# An antibody Fv against a Holdemanella DUF2513 protein

An aspartate on an acidic helix was the landmark of this site on the DUF2513 domain-containing protein from Holdemanella. The starting Fv gathered CDR-H2 around it, while CDR-H3 and the light chain covered the neighboring strands. All structures and binding effects described here were computed, and none was measured.

Target: MKLNQDLVRLLLSAVEASPEPVNLASLDFEGFTRLEIDSHCEELFDRGFIKGEVNKYIGSTDYIAFCLTPEGSAFLESLTTKKLRFLKKLINPILHFVRDVLVQHFANKF

Starting Fv: VH: DVHLQESGPGLVKPSQSLSLTCYVTGYSITNFAELTWIRQFPGNKLEWMGYINYRGRTLYNPSLKNRISITRDTSKNQFFLKLNSVTAEDTASYYCAATINKRYQRTDYWGQGTTLTVSS VL: QIVLTQSPAIMSASPGEKVTLTCSASSTINKYLLYWYQQKPGSSPKLWIYSTSNLASGVPARFSGSGSGTSYSLTISSLEAEDGASYFCHQDYSNPTTFGGGTKLEIK

Modelled complex:
């Protein structure tokens, strides 16, 4: 299964942020369907990134997350680092543009 | 009433492969969270060997990764351990186990264990 | 791998005494993935306490568990003769999942 990195980051972050067990089946993320979220939960448990309980019922499944494993935490850290590098690439041209405008402005006053 | 029972050869020669079967009654093996093999050495040390989960995915103890295989047959309601290239250090009691987790409540079912001796 | 150390390896106590068994982890564990097993001679291990403090079905109320981080314990508030067994802690937080070396509790 191919994983959406933003959804994985959101799910792993939700587990890491919670001091108590969290049911991932109760979480919604804008832009993702219940089917996408549930299939990602299944895969994250299966890959050993999350420890907890997968409780199957007629017509529904609960994904009770106790914590991230060390592997899950490392994976989340790698996804967070990639996200920050991407944002720096978007922000740095904006910051350079703003800097260049300010430099030109002050240069023209002198 | 869930019941697990190990079955195997009892004695295996060095360099051969160990094969064990876990017979399960009273519950479908596809409904357990994990189907696990554990061994207990002389001197009572317990070692987790690995599992196969409800999706058929395996996770192994890294110390055994190149020698171990865990499989299942859902039609027979059985799961299996194969351990290759055994030595005297693999002499132990072998247990199969299965886990149910529901609403923060864990239930384990263990077999009685079967002793396996590796000897010339 | 996470090493679980249980000391002492053998402990003796009399009926009616309060007994505390300890389990020390080489690194921090999430307490929901720390378990205790009881094993009597000739029998397989039995799940006794799960997620640090929850008693498994059929376990007497005189047993309790506590702990966090790297330090966990199993306590018997008033020892009974039937409590003589080996007790193992077990962590399922990090692969490989590991067991402690056990404490054999002997009844005087």
């Amino acid at each position: 299964m191919k994983l959406n990195q933003d959804l994985v980051r959101l799910l792993l972050s939700a587990v890491e942020a919670s001091p108590e067990p969290v049911n991932l089946a109760s979480l919604d993320f804008e832009g993702f369907t219940r089917l996408e979220i549930d299939s990602h939960c299944e895969e994250l448990f299966d890959r050993g990134f999350i420890k907890g309980e997968v409780n199957k019922y007629i017509g529904s499944t609960d994904y009770i997350a106790f914590c991230l494993t060390p592997e899950g935490s490392a994976f989340l850290e790698s996804l967070t680092t990639k996200k920050l590098r991407f944002l720096k690439k978007l922000i740095n041209p904006i910051l350079h543009f703003v800097r260049d405008v300010l430099v030109q402005h002050f240069a023209n006053k002198f | 009433d869930v019941h697990l029972q190990e079955s195997g050869p009892g004695l295996v020669k060095p360099s051969q492969s160990l094969s064990l079967t876990c017979y399960v009654t009273g519950y479908s093996i596809t409904n357990f969270a994990e189907l696990t093999w554990i061994r207990q050495f002389p001197g009572n040390k317990l070692e987790w060997m690995g599992y196969i989960n409800y999706r058929g995915r395996t996770l192994y103890n890294p110390s055994l990764k190149n020698r171990i295989s865990i499989t299942r047959d859902t039609s027979k309601n059985q799961f299996f351990l194969k351990l290759n290239s055994v030595t005297a250090e693999d002499t132990a009691s072998y247990y199969c186990a299965a886990t149910i987790n529901k609403r923060y409540q864990r239930t384990d079912y263990w077999g009685q264990g079967t002793t396996l001796t590796v000897s010339s | 791998q996470i090493v679980l150390t249980q000391s002492p390896a053998i402990m003796s106590a009399s009926p009616g005494e309060k007994v505390t068994l300890t389990c020390s982890a080489s690194s921090t564990i999430n307490k929901y993935l720390l378990y205790w097993y009881q094993q009597k001679p000739g029998s397989s291990p039995k799940l006794w306490i799960y997620s640090t403090s929850n008693l498994a079905s059929g376990v007497p109320a005189r047993f309790s568990g506590s702990g966090s981080g790297t330090s966990y314990s199993l306590t018997i508030s008033s020892l009974e003769a039937e409590d003589g067994a080996s007790y193992f802690c077990h962590q399922d937080y990090s692969n490989p999942t590991t067991f402690g070396g056990g404490t054999k509790l002997e009844i005087k």

Binder residues are labeled heavy or light and numbered sequentially along each chain. Unlabeled residues belong to the target.

## CDR-H3 and the light chain along the strands

Variant 1 combined heavy Y104K/light L33F. The tyrosine had rested on I64 and hydrogen-bonded to E53 through its backbone, and the leucine had touched K51 and F66. There was reason to expect much weaker binding than with the starting Fv. No reliable pose emerged, so the contacts offered no explanation.

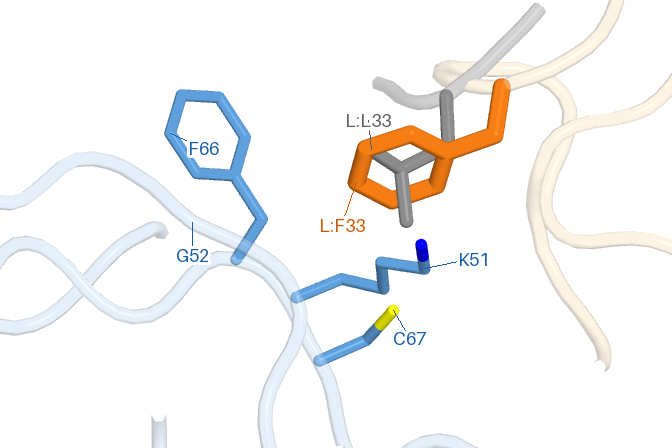
Light L33F near K51 and F66, with the old side chain gray, the new one orange and target residues blue. In every panel, a dashed line is a polar contact in that particular model; only those that persist from model to model count as bonds in the text.

Variant 2 carried heavy R103F/light N30S, replacing an arginine whose backbone bonded to E53 and an asparagine that lay against C67. With these mutations, the modelled complex was tighter, and it became the running best. Both contacts persisted, and the phenylalanine also met Y57. That aromatic packing plausibly helped, although the serine may have contributed.

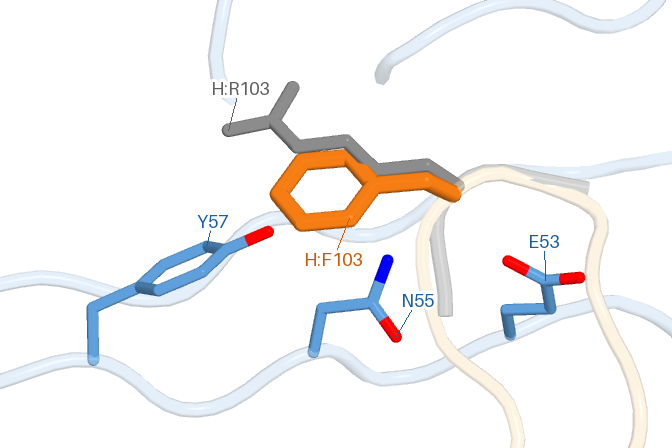
Heavy R103F with E53, N55 and Y57.

Variant 3 made heavy N101Y/light Y93R, where the asparagine had touched E53 and the tyrosine had covered C67 and P70. The predicted outcome against the running best was a large loss. The Fv could not be placed with confidence. Crowding near E53 and loss of the ring over P70 were both possible causes.

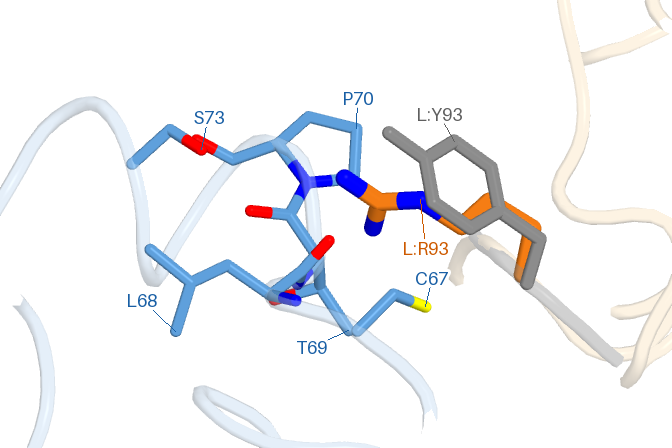
Light Y93R, laid onto the earlier design's pose, with C67, T69 and P70.

## The acidic helix, E53 and the surface around C67

Variant 4 introduced heavy R55Y/light Y93V. The arginine had formed salt bridges with E43 and D46 and bonded to the E42 backbone, while the tyrosine had lain over C67 and P70. The pair appeared highly detrimental to predicted binding, leaving no dependable pose. Removing a positive charge from so acidic a surface may have been part of the cost.

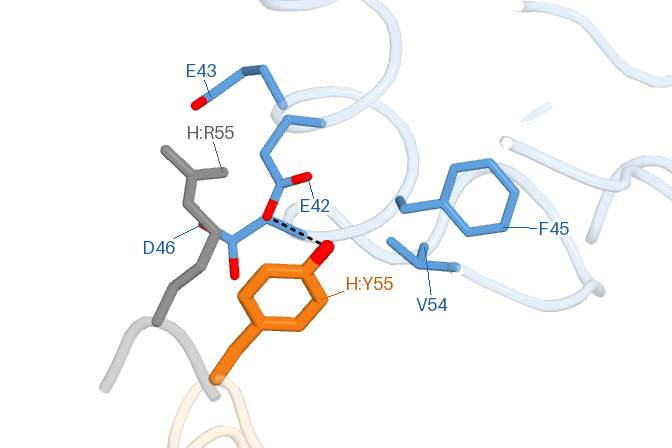
Heavy R55Y with E42, E43 and D46.

Variant 5 paired heavy F103I/light L33F, altering the ring against Y57 and the leucine against K51 and F66. By prediction, this probably left the Fv binding far less tightly. Its position was too uncertain to read contacts from. Light L33F had now featured in two large losses, suggesting limited room there, though it was never tested alone.

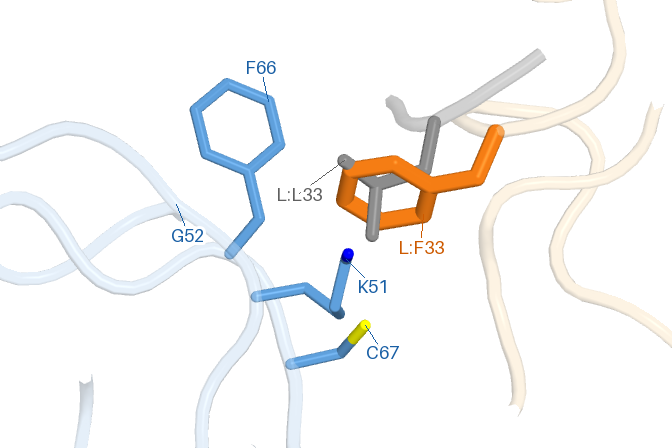
Light L33F with K51, G52, F66 and C67.

Variant 6 carried heavy R57N/light S30V. The arginine had paired with E43 and D46, and the serine had touched C67. The calculation gave reason to expect weaker binding. The asparagine hydrogen-bonded to D46 and the valine still met C67, but neighboring heavy R55 lost its links to E43 and the E42 backbone. A neutral amide was likely a poor substitute for charge pairing.

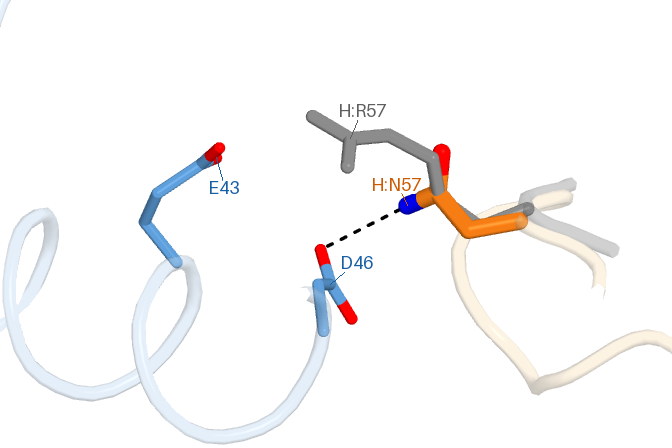
Heavy R57N with E43 and D46.

Variant 7 made heavy F103V/light Y93E, removing the rings that met Y57 and the C67/P70 surface, respectively. With both introduced, the predicted complex was far weaker. No trustworthy pose remained. Lost aromatic packing was one plausible cause, and a carboxylate on a largely nonpolar patch was another.

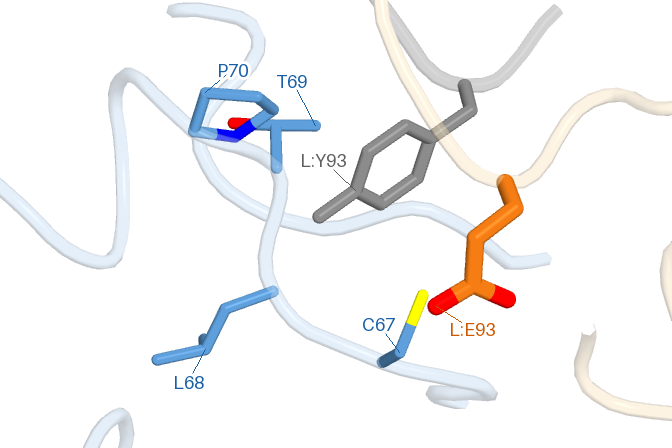
Light Y93E with C67, L68, T69 and P70.

Variant 8 combined heavy N101Y/light S94I, at residues that had touched E53 and P70, respectively. Relative to the running best, the computed result was a large loss, with no settled placement. This second setback involving heavy N101Y hinted that a rigid ring fitted badly there, but the partner mutations could also have been responsible.

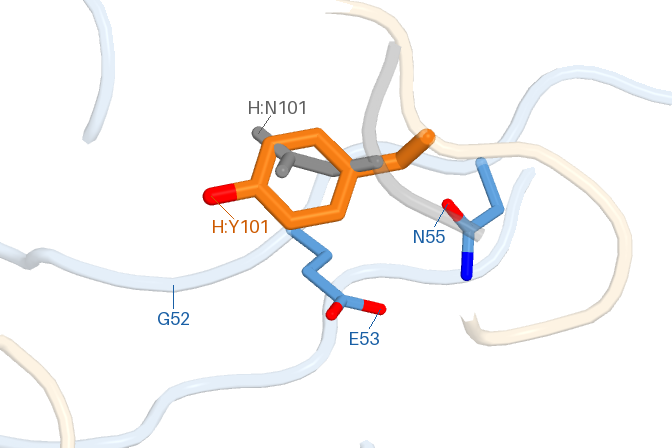
Heavy N101Y, superimposed on the earlier design's pose, with G52, E53 and N55.

Variant 9 introduced heavy R55A/F103H. The arginine had engaged E42, E43 and D46, and the phenylalanine had met Y57 while its backbone bonded to E53. The mutations appeared detrimental to modelled binding. The alanine made no lasting contact, and the histidine only grazed E53, N55 and Y57. Either withdrawal could have accounted for the decline.

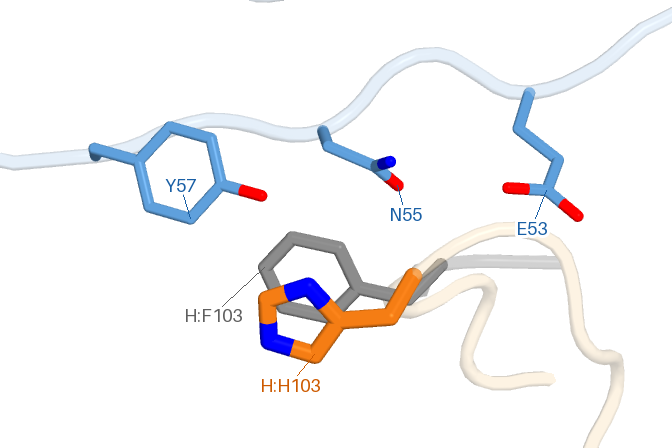
Heavy F103H with E53, N55 and Y57.

## The P21/F66 patch and the surroundings of D46

Variant 10 carried heavy Y104I/light Y32E. Both tyrosines had rested on P21 and F66, with the heavy one also contacting I64 and E53 and the light one hydrogen-bonding to E20. The Fv probably bound much less tightly, according to the prediction. No credible pose was available, but a glutamate near E20 could have been repelled.

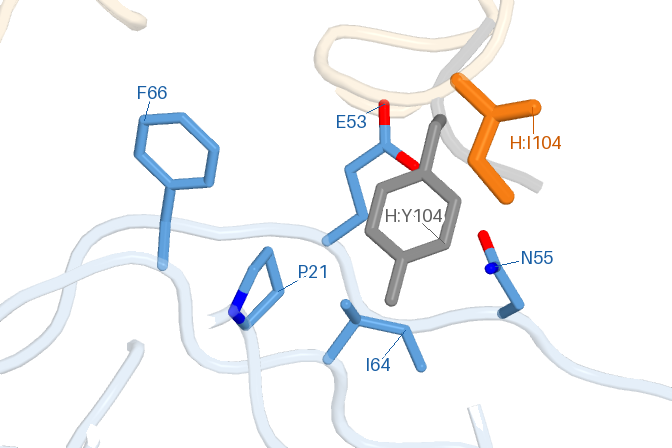
Heavy Y104I with P21, E53, I64 and F66.

Variant 11 made heavy N53R/N101R, replacing asparagines that had hydrogen-bonded to D46 and touched E53, respectively. There was reason to expect stronger binding, and this variant succeeded variant 2 as the running best. Heavy R53 formed a salt bridge with D46 and lay against F45, heavy R101 stayed on E53, and the backbone of heavy Q105 gained a bond to E53.

Added positive charge likely suited these acidic surroundings, though neither mutation was isolated. There were trade-offs: heavy R57 lost its D46 salt bridge and sat near the like-charged R47, heavy R55 lost its bond to the E42 backbone, and light L33 left F66.

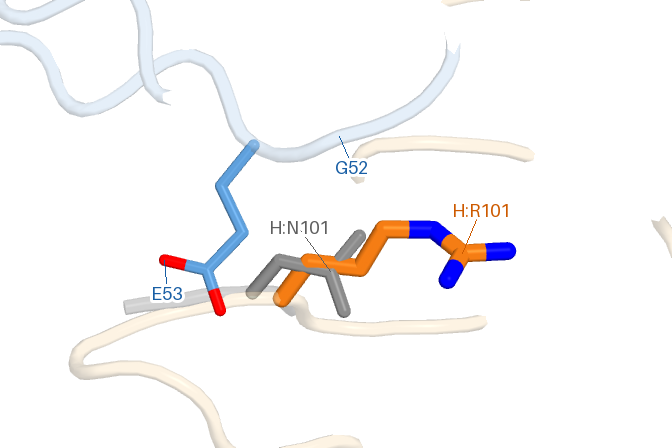
Heavy N101R with G52 and E53.

Variant 12 combined heavy Y104T/Q105Y. Both old residues had bonded to E53 through their backbones, and the tyrosine had covered P21, I64 and F66. Once these mutations were in, the computed complex was much weaker. Both new residues merely brushed E53, and heavy R53 lost its packing on F45 and D46. New polar contacts elsewhere seemingly did not make up for a disturbed fit along the strand.

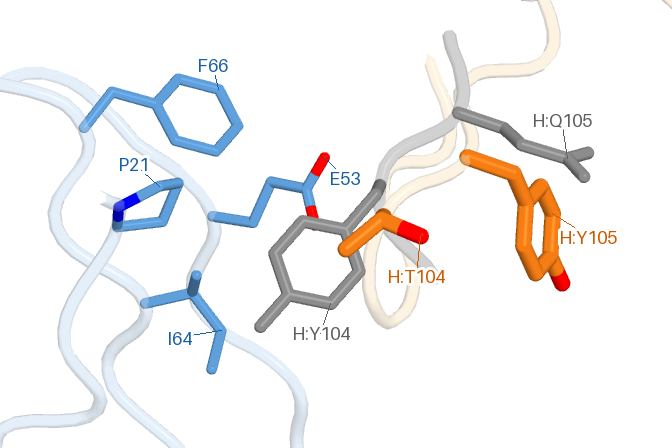
Heavy Y104T/Q105Y with P21, E53, I64 and F66.

## Around R47, E53 and P70

Variant 13 introduced heavy L59Y/K102R. The leucine had made no consistent contact, and the lysine had only skimmed E53 and N55. Against the running best, the predicted outcome was a gain, and both mutations were carried forward. The tyrosine hydrogen-bonded to the backbone of D46 and R47 and leaned on R47, while the arginine stayed marginal. Heavy R57 regained its D46 salt bridge as heavy R55 lost its own, and some packing on F45 and K56 disappeared. The tyrosine's reach and hydroxyl offered a plausible explanation, but its effect was not separated from the arginine's.

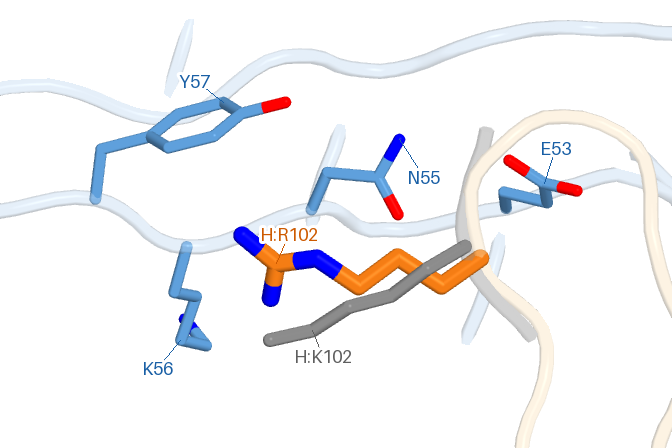
Heavy K102R with E53, N55, K56 and Y57.

Variant 14 paired heavy Q105K/light S94A, where the glutamine's backbone had bonded to E53 and the serine had touched P70. The pair appeared largely inconsequential for predicted binding and was not kept. Both contacts survived, although heavy R53 lost its packing on D46. Presumably neither contact depended on the original side chain.

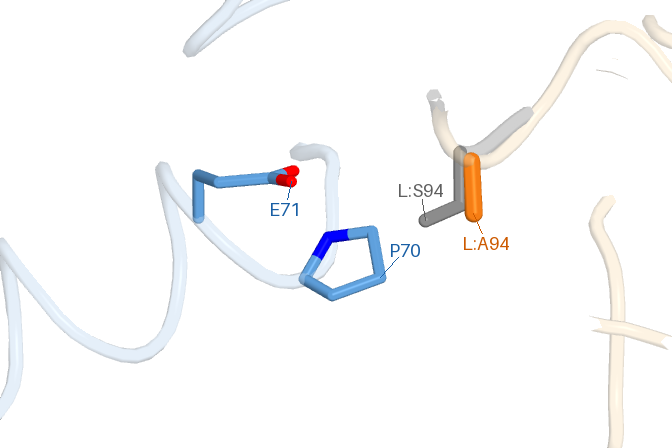
Light S94A with P70 and E71.

Variant 15 carried heavy Y104G/light S94A, removing the ring from P21, I64 and F66 and trimming the serine beside P70. In the model, this probably left binding about as tight, and the running best stood. The glycine kept the backbone bond to E53, and the alanine stayed on P70. Heavy F103 gained packing on N55 and Y57, as did light L33 on F66, while the heavy R53 salt bridge and the heavy Q105 backbone bond were lost. Repacking may have offset the missing ring, so its absence alone seemed unlikely to explain the earlier losses at this position.

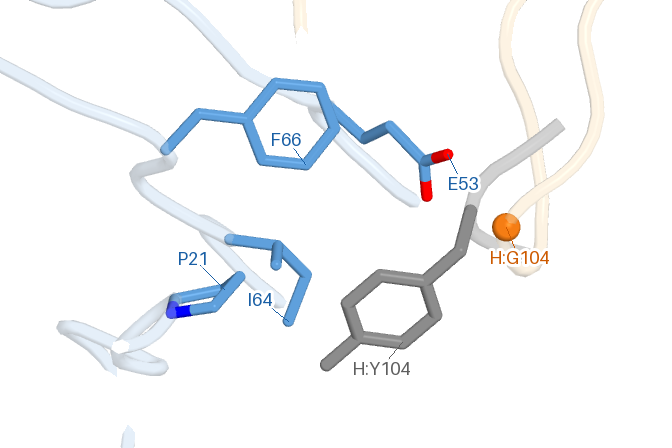
Heavy Y104G with P21, E53, I64 and F66.

## The interface as a whole

The best design was variant 13, carrying heavy N53R/L59Y/N101R/K102R/R103F and light N30S. Its interface was modelled with confidence, and its predicted binding was far better than that of the starting Fv.

Final Fv: VH: DVHLQESGPGLVKPSQSLSLTCYVTGYSITNFAELTWIRQFPGNKLEWMGYIRYRGRTYYNPSLKNRISITRDTSKNQFFLKLNSVTAEDTASYYCAATIRRFYQRTDYWGQGTTLTVSS VL: QIVLTQSPAIMSASPGEKVTLTCSASSTISKYLLYWYQQKPGSSPKLWIYSTSNLASGVPARFSGSGSGTSYSLTISSLEAEDGASYFCHQDYSNPTTFGGGTKLEIK

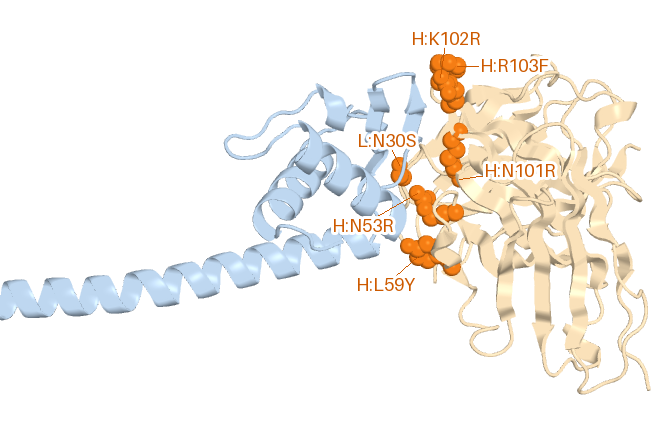
The whole final complex, with the target pale blue, the binder pale orange and side chains that differ from the start as orange spheres.

At the acidic helix, the predictions favored arginines at heavy 53, 55 and 57 facing E43 and D46, flanked by hydrogen-bonding tyrosines at heavy 54 and 59. Along the strand, they favored arginines at heavy 101 and 102, phenylalanine at heavy 103, and a CDR-H3 backbone able to bond to E53. Glycine at heavy 104 and lysine at heavy 105 each kept its own backbone bond and was tolerated.

In the light chain, the favored design retained tyrosine at 32 for E20, P21 and F66, leucine at 33 and aspartate at 92 for K51, and tyrosine at 93 over C67 and P70, with small residues at 30 and 94.

The predictions argued against removing positive charge from CDR-H2, replacing either light-chain tyrosine, or adding rings at heavy 101 or light 33. They also disfavored isoleucine, valine or histidine at heavy 103, and lysine, isoleucine or threonine at heavy 104. Because every variant carried paired mutations, each single-position preference remained an inference.